The target was a DUF7673 family protein from Mesorhizobium.

Target sequence: MTRIEHEQPTFAADCLAVVRLFLVAEQDTSASRVVTNFLPAWWNAGSLGGFDPTDLWHLDHCNTNDVVGLISLIGETRFYPDAFEPRDRVVARIRTWRPHVSGGLEH

Starting binder sequence: QSKLDKEEQELLEEFEKKLQEPVSDFRSGKEGGGGSPETIEELIKIIRKLFEELIDELRYLRKKRSAKKKDKEADKKKKAFKAQ

Modelled complex:
Amino acid sequence: MTRIEHEQPTFAADCLAVVRLFLVAEQDTSASRVVTNFLPAWWNAGSLGGFDPTDLWHLDHCNTNDVVGLISLIGETRFYPDAFEPRDRVVARIRTWRPHVSGGLEH
Amino acid sequence: QSKLDKEEQELLEEFEKKLQEPVSDFRSGKEGGGGSPETIEELIKIIRKLFEELIDELRYLRKKRSAKKKDKEADKKKKAFKAQ
């Protein structure tokens, strides 16, 4: 018969979407490039670059749903990525993707 | 295609389960349970702890899977050399 999915998205499910996206960002794929554009924009789009929504066209359905869940979490909670990892760890991730950036990481 | 193996799926499910109760307790305003978060700071500390543990375990599984693939490639080269 039909499989029963969650009747409502939960905060925990949206947090899990964040976990999956952080793992995608550690890979070297076209999907990884999209996620490594999104996460710095989440931290500081003005200094680190904004996110182009058409980049989602490079994601499969599962990764797209994870980005949507993350957007919902951001809108609901006003969290920055340091709600999930200490600030210095978040900065270290961004430096991996933006090795020459000098501003926007410590504000 | 499919990116998650059974071990990764189980870890993700455990993470979701471990997070649901603290979040539910915080949002309902419930007090008195041991380990329940009473402030947003306490909830964030729980999230950070679970997130770090999960990320570390998933990285370990990926390292283990990569090492297993490398061993299989070495075994293939060893068999091919012996077949000459």

All structures and effects described here were computed rather than measured, and may not reflect real binding.

After E16Y, the first trial, the binder showed a predicted loss in affinity relative to the baseline, which was the starting design. Glu16, in the binder's first helix, had rested against the target's Leu16. With tyrosine there, the complex could not be modelled reliably, perhaps because the bulky ring fitted poorly against the target helix. Glu16 was kept.

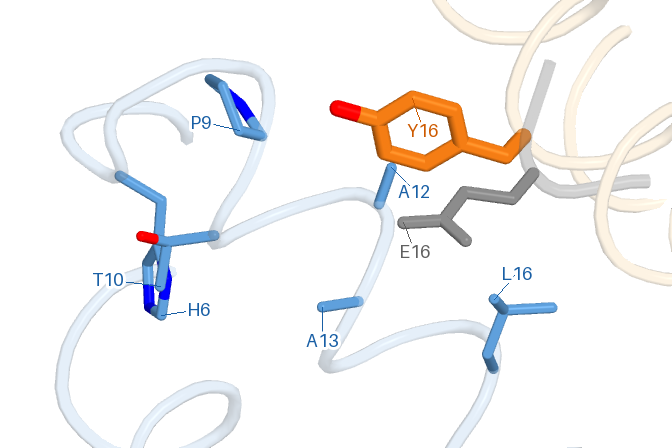
E16Y near the target's Thr10, Ala12, Ala13 and Leu16, with the old side chain in gray, the new one in orange and target residues in blue. The close-ups each come from a single predicted structure, whose polar contacts are dashed; the text counts only contacts that most of the models share.

In trial 2, the F15Y variant was predicted to keep roughly the baseline's affinity. The binder's Phe15, also in the first helix, had lain against the target's Cys15, Leu16 and Val19, whereas tyrosine made no consistent contact. Elsewhere, binder Glu52 lost its salt bridge to target Arg89, and binder Arg59 came close to that same positive charge. The contacts did not explain why these changes cost so little. The baseline stayed.

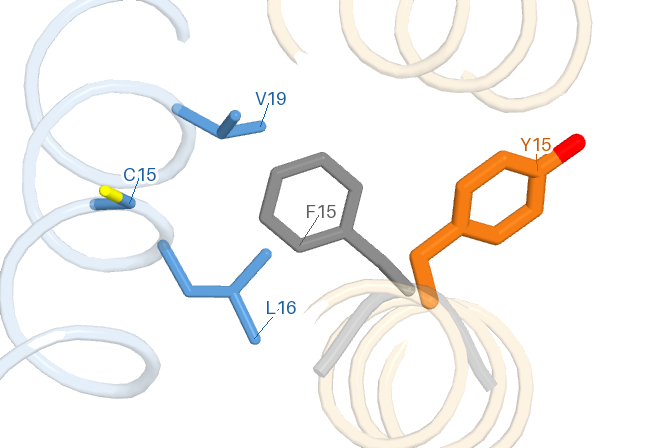
F15Y beside the target's Cys15, Leu16 and Val19.

Trial 3 flagged R48G as probably looser than the baseline in the prediction. Arg48, in the binder's second helix, had hydrogen-bonded to the backbone of the target's Asp82 and leaned on Phe84. Glycine has no side chain to do either and tends to weaken helices, which may be why no dependable binding arrangement emerged. The substitution was dropped.

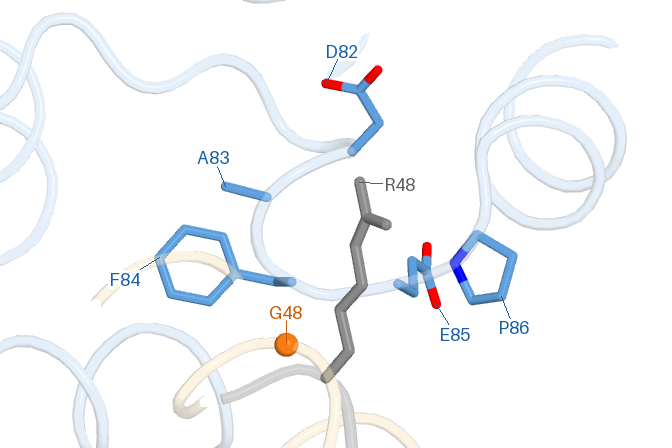
R48G beside the target's Asp82, Ala83 and Phe84.

Against the baseline, the I44L variant of trial 4 about tied on predicted affinity. In the second helix, leucine covered the target's Phe79 and Ala83 just as isoleucine had, suggesting that this patch accepted either hydrophobic shape. The salt bridge from binder Glu52 to target Arg89 again disappeared at little apparent cost. Ile44 was retained.

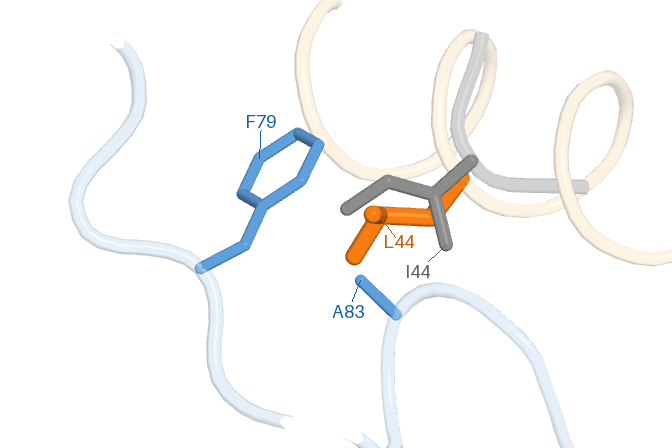
I44L against the target's Phe79 and Ala83.

After E8I in trial 5, the binder showed a large predicted gain in affinity. Glu8, early in the first helix, had made no lasting contact, while isoleucine met the target's Gln27 and the binder shifted position. Binder Leu12 reached target Leu23, and binder Phe26 and Ile40 reached target Phe11, although Leu19, Ile47 and Phe51 of the binder gave up some packing. The gain may have come from this new seating as much as from the isoleucine's own contact. E8I was carried into the baseline.

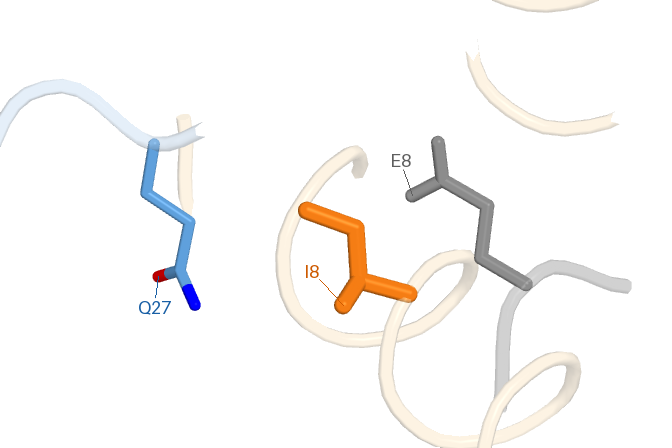
E8I near the target's Gln27, with the old binder laid onto the new pose.

The R48Y variant, in trial 6, was predicted to lose a great deal of affinity and was discarded. The binder's Arg48 still hydrogen-bonded to the target's Asp82 backbone in the baseline, and lay across Ala83 and Phe84. Tyrosine, like glycine, left the binder's placement uncertain. Bulk alone therefore seemed insufficient, and the site probably suited arginine's flexible reach and hydrogen-bond donors.

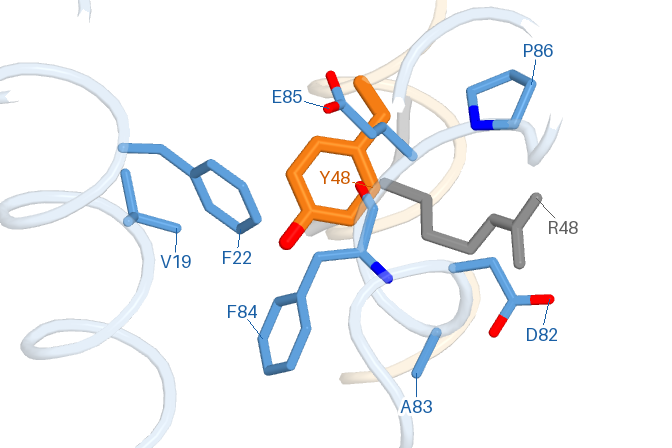
R48Y near the target's Asp82, Ala83 and Phe84, with the variant laid onto the earlier pose.

Trial 7 flagged L12E as probably far looser in the prediction. Leu12, in the binder's first helix, had nestled against the target's Arg20 and Leu23. Glutamate might in principle have paired with that arginine, but no reliable complex was found. The position appeared to need nonpolar packing more than an opposite charge, and Leu12 stayed.

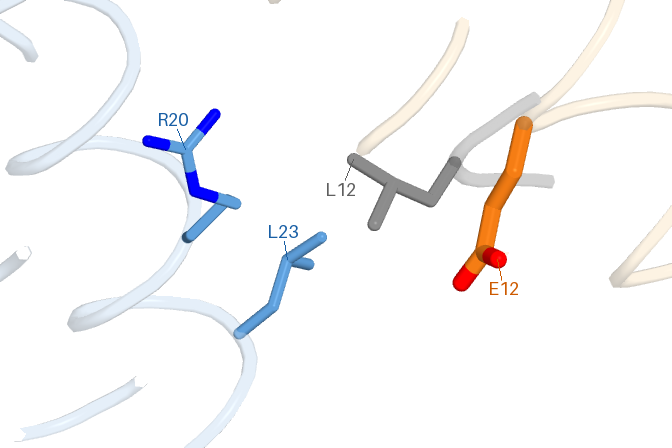
L12E beside the target's Arg20 and Leu23, with the variant laid onto the earlier pose.

Against the baseline, the L54E variant of trial 8 lost heavily on predicted affinity. The binder's Leu54 had pressed on the target's Leu23 from the second helix, and with glutamate the model could not place the binder with confidence. A charge is costly to shield from water against a nonpolar side chain, which likely explained the result. Leu54 was kept.

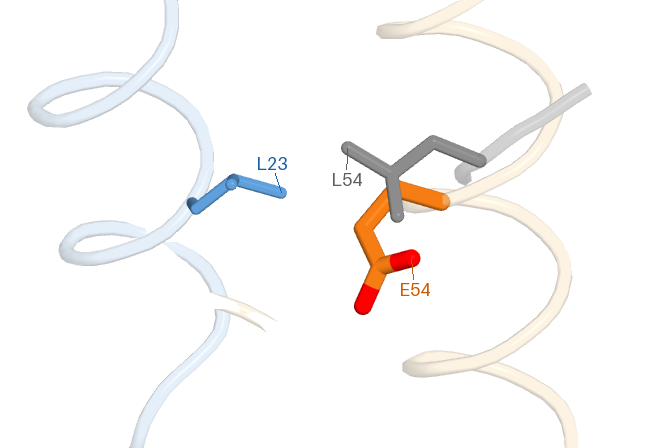
L54E next to the target's Leu23.

After V23S in trial 9, the binder showed a large predicted loss in affinity. Val23, in its first helix, had sat against the target's Ala12. Serine is smaller and polar, so it presumably could not maintain that close hydrophobic fit, and no well-defined complex remained. The baseline was unchanged.

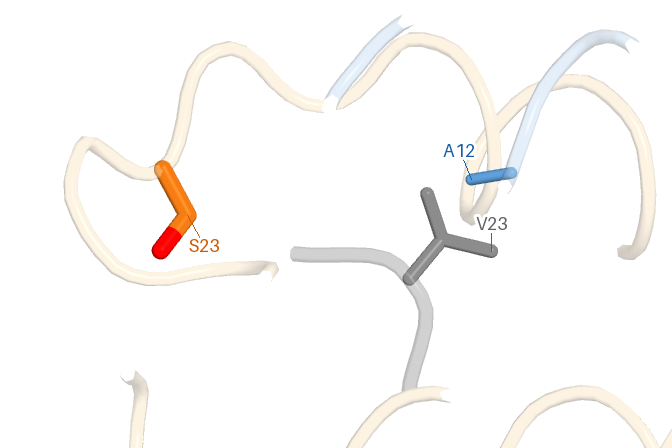
V23S next to the target's Ala12, with the variant laid onto the earlier pose.

In trial 10, the I55E variant was predicted to lose affinity. Ile55, in the binder's second helix, had leaned on the target's Glu26. Glutamate formed salt bridges with the target's Arg89 and Arg93, but also sat near the negative Glu26 and Glu85. The binder moved, bringing its Leu12 and Glu16 onto target Leu16 while its Ile40, Leu43 and Ile44 lost packing. Repulsion and lost hydrophobic contact probably outweighed the salt bridges, and the substitution was not kept.

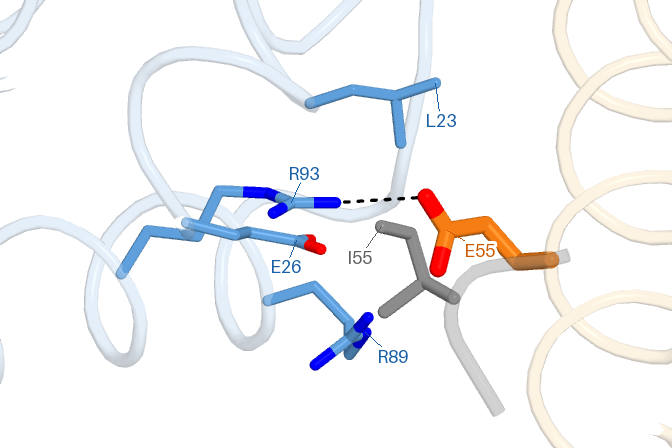
I55E among the target's Leu23, Glu26, Arg89 and Arg93.

Trial 11 flagged F15I as probably much looser in the prediction. The binder's Phe15 now touched the target's Val19, and isoleucine gave no trustworthy complex. Since tyrosine had been tolerated, an aromatic ring may have mattered more here than hydrophobicity alone, though the two substitutions were made on different baselines. Phe15 remained.

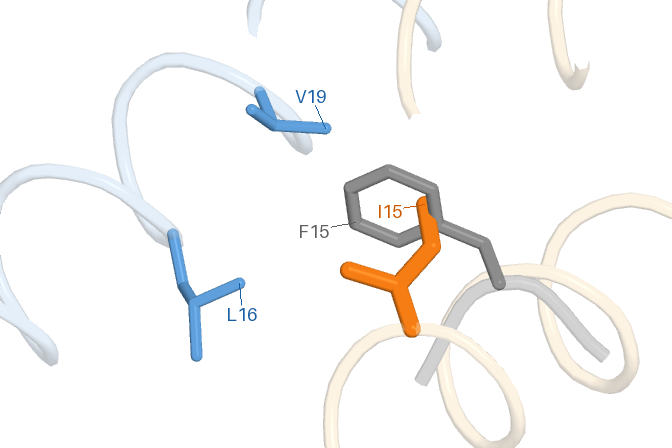
F15I beside the target's Leu16 and Val19.

Against the baseline, the F26L variant of trial 12 lost by a wide margin on predicted affinity. Phe26, late in the binder's first helix, had covered the target's Phe11 and Ala12. With leucine the binding arrangement became uncertain, possibly because it lacked the broad, flat face that an aromatic ring offered Phe11. The substitution was dropped.

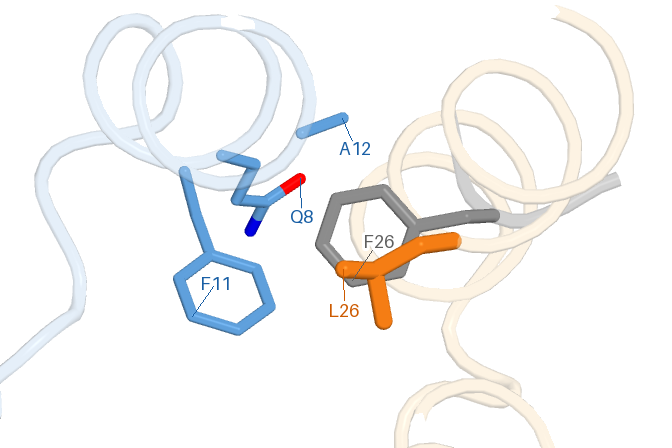
F26L near the target's Gln8, Phe11 and Ala12, with the variant laid onto the earlier pose.

After G34N in trial 13, the binder showed a steep predicted loss in affinity, with no reliable placement on the target. Gly34 lay in the loop between the binder's helices and only grazed the target's Gln8. So slight a contact hardly explained the result, but the loop may have depended on glycine's backbone freedom. Gly34 was retained.

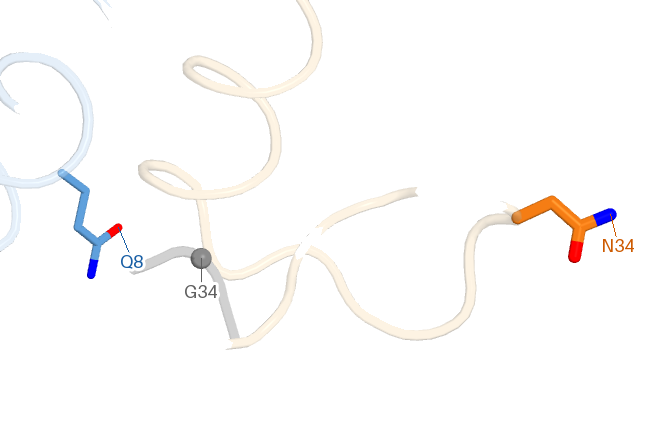
G34N near the target's Gln8, with the variant laid onto the earlier pose.

The G34Y variant, in trial 14, was predicted to lose much of its affinity and was discarded. A large ring in this binder loop established no dependable contact with the target's Gln8, and the whole complex was again uncertain. The similar results for two very different side chains pointed to a need for glycine's flexibility or small size.

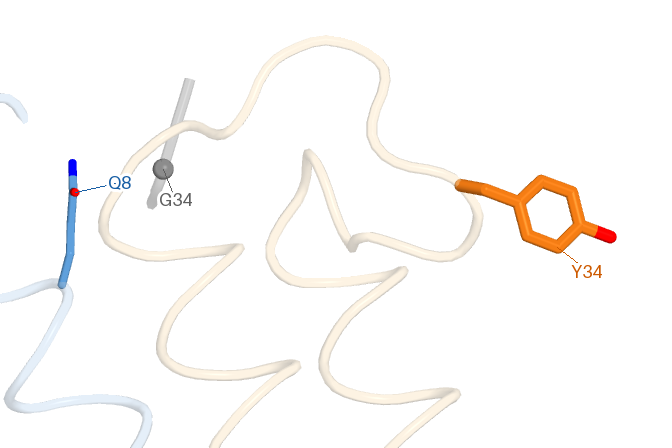
G34Y near the target's Gln8, with the variant laid onto the earlier pose.

Trial 15 flagged S28A as probably far tighter in the prediction. Neither serine nor alanine, near the end of the binder's first helix, made steady contact with the target, yet the binder moved. Its Leu12 left target Leu23 for Ala12 and Leu16, and its Glu16 gained a hydrogen bond to target Thr10. Binder Phe15 came off target Val19, and binder Phe26 came off target Phe11. The effect was apparently indirect: alanine favors helices more than serine does and may have steadied this segment. S28A joined the baseline.

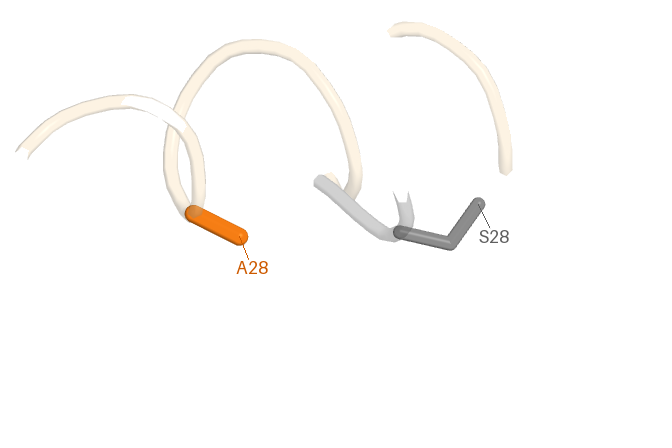
S28A, with the old binder laid onto the new pose and no target residue close enough to draw.

Against that baseline, the K17A variant of trial 16 roughly tied on predicted affinity. Neither side chain at this position in the binder's first helix engaged the target consistently, so there was probably little to gain or lose. Lys17 stayed.

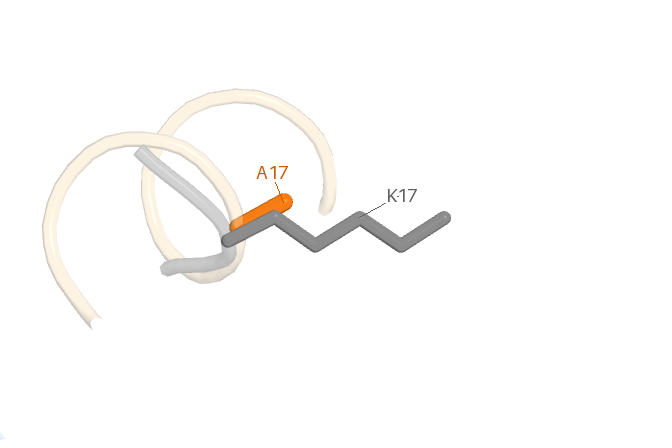
K17A, with no target residue close enough to draw.

The best design carried E8I and S28A. It was predicted to bind far more tightly than the starting design, with a confidently modelled interface.

Final binder sequence: QSKLDKEIQELLEEFEKKLQEPVSDFRAGKEGGGGSPETIEELIKIIRKLFEELIDELRYLRKKRSAKKKDKEADKKKKAFKAQ

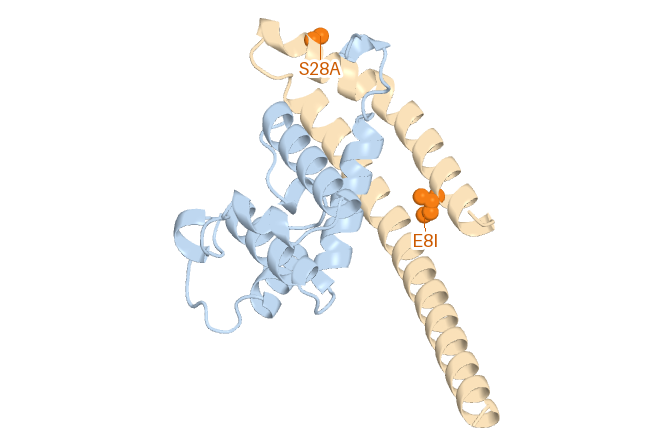
The final complex, with the target in pale blue, the binder in pale orange and the E8I and S28A side chains as orange spheres.

Overall, the predictions favored a continuous hydrophobic face across both binder helices. In the final model, the binder's Leu12, Leu19, Val23 and Leu50 covered the target's Phe11, Ala12, Cys15 and Leu16. Binder Ile40, Leu43, Ile44 and Ile47 gathered around target Phe79, while binder Phe51, Leu54, Ile55 and Leu58 lined target Val19, Phe22 and Leu23.

Around that face, the modelled interface used long polar side chains. Binder Arg48 hydrogen-bonded to the target's Asp82 backbone, and binder Glu16 to target Thr10. Binder Arg27 paired with target Glu76, and binder Arg59 and Arg62 with target Glu26, although Arg59 remained near the like charge of target Arg93.

The predictions also favored isoleucine at binder position 8, alanine at 28, glycine at 34 and aromatic rings at 15 and 26, although the rings were tested before the last shift in position. They disfavored replacing Arg48, putting tyrosine at 16, and introducing glutamate at 12, 54 or 55 or serine at 23, even where a new salt bridge was on offer.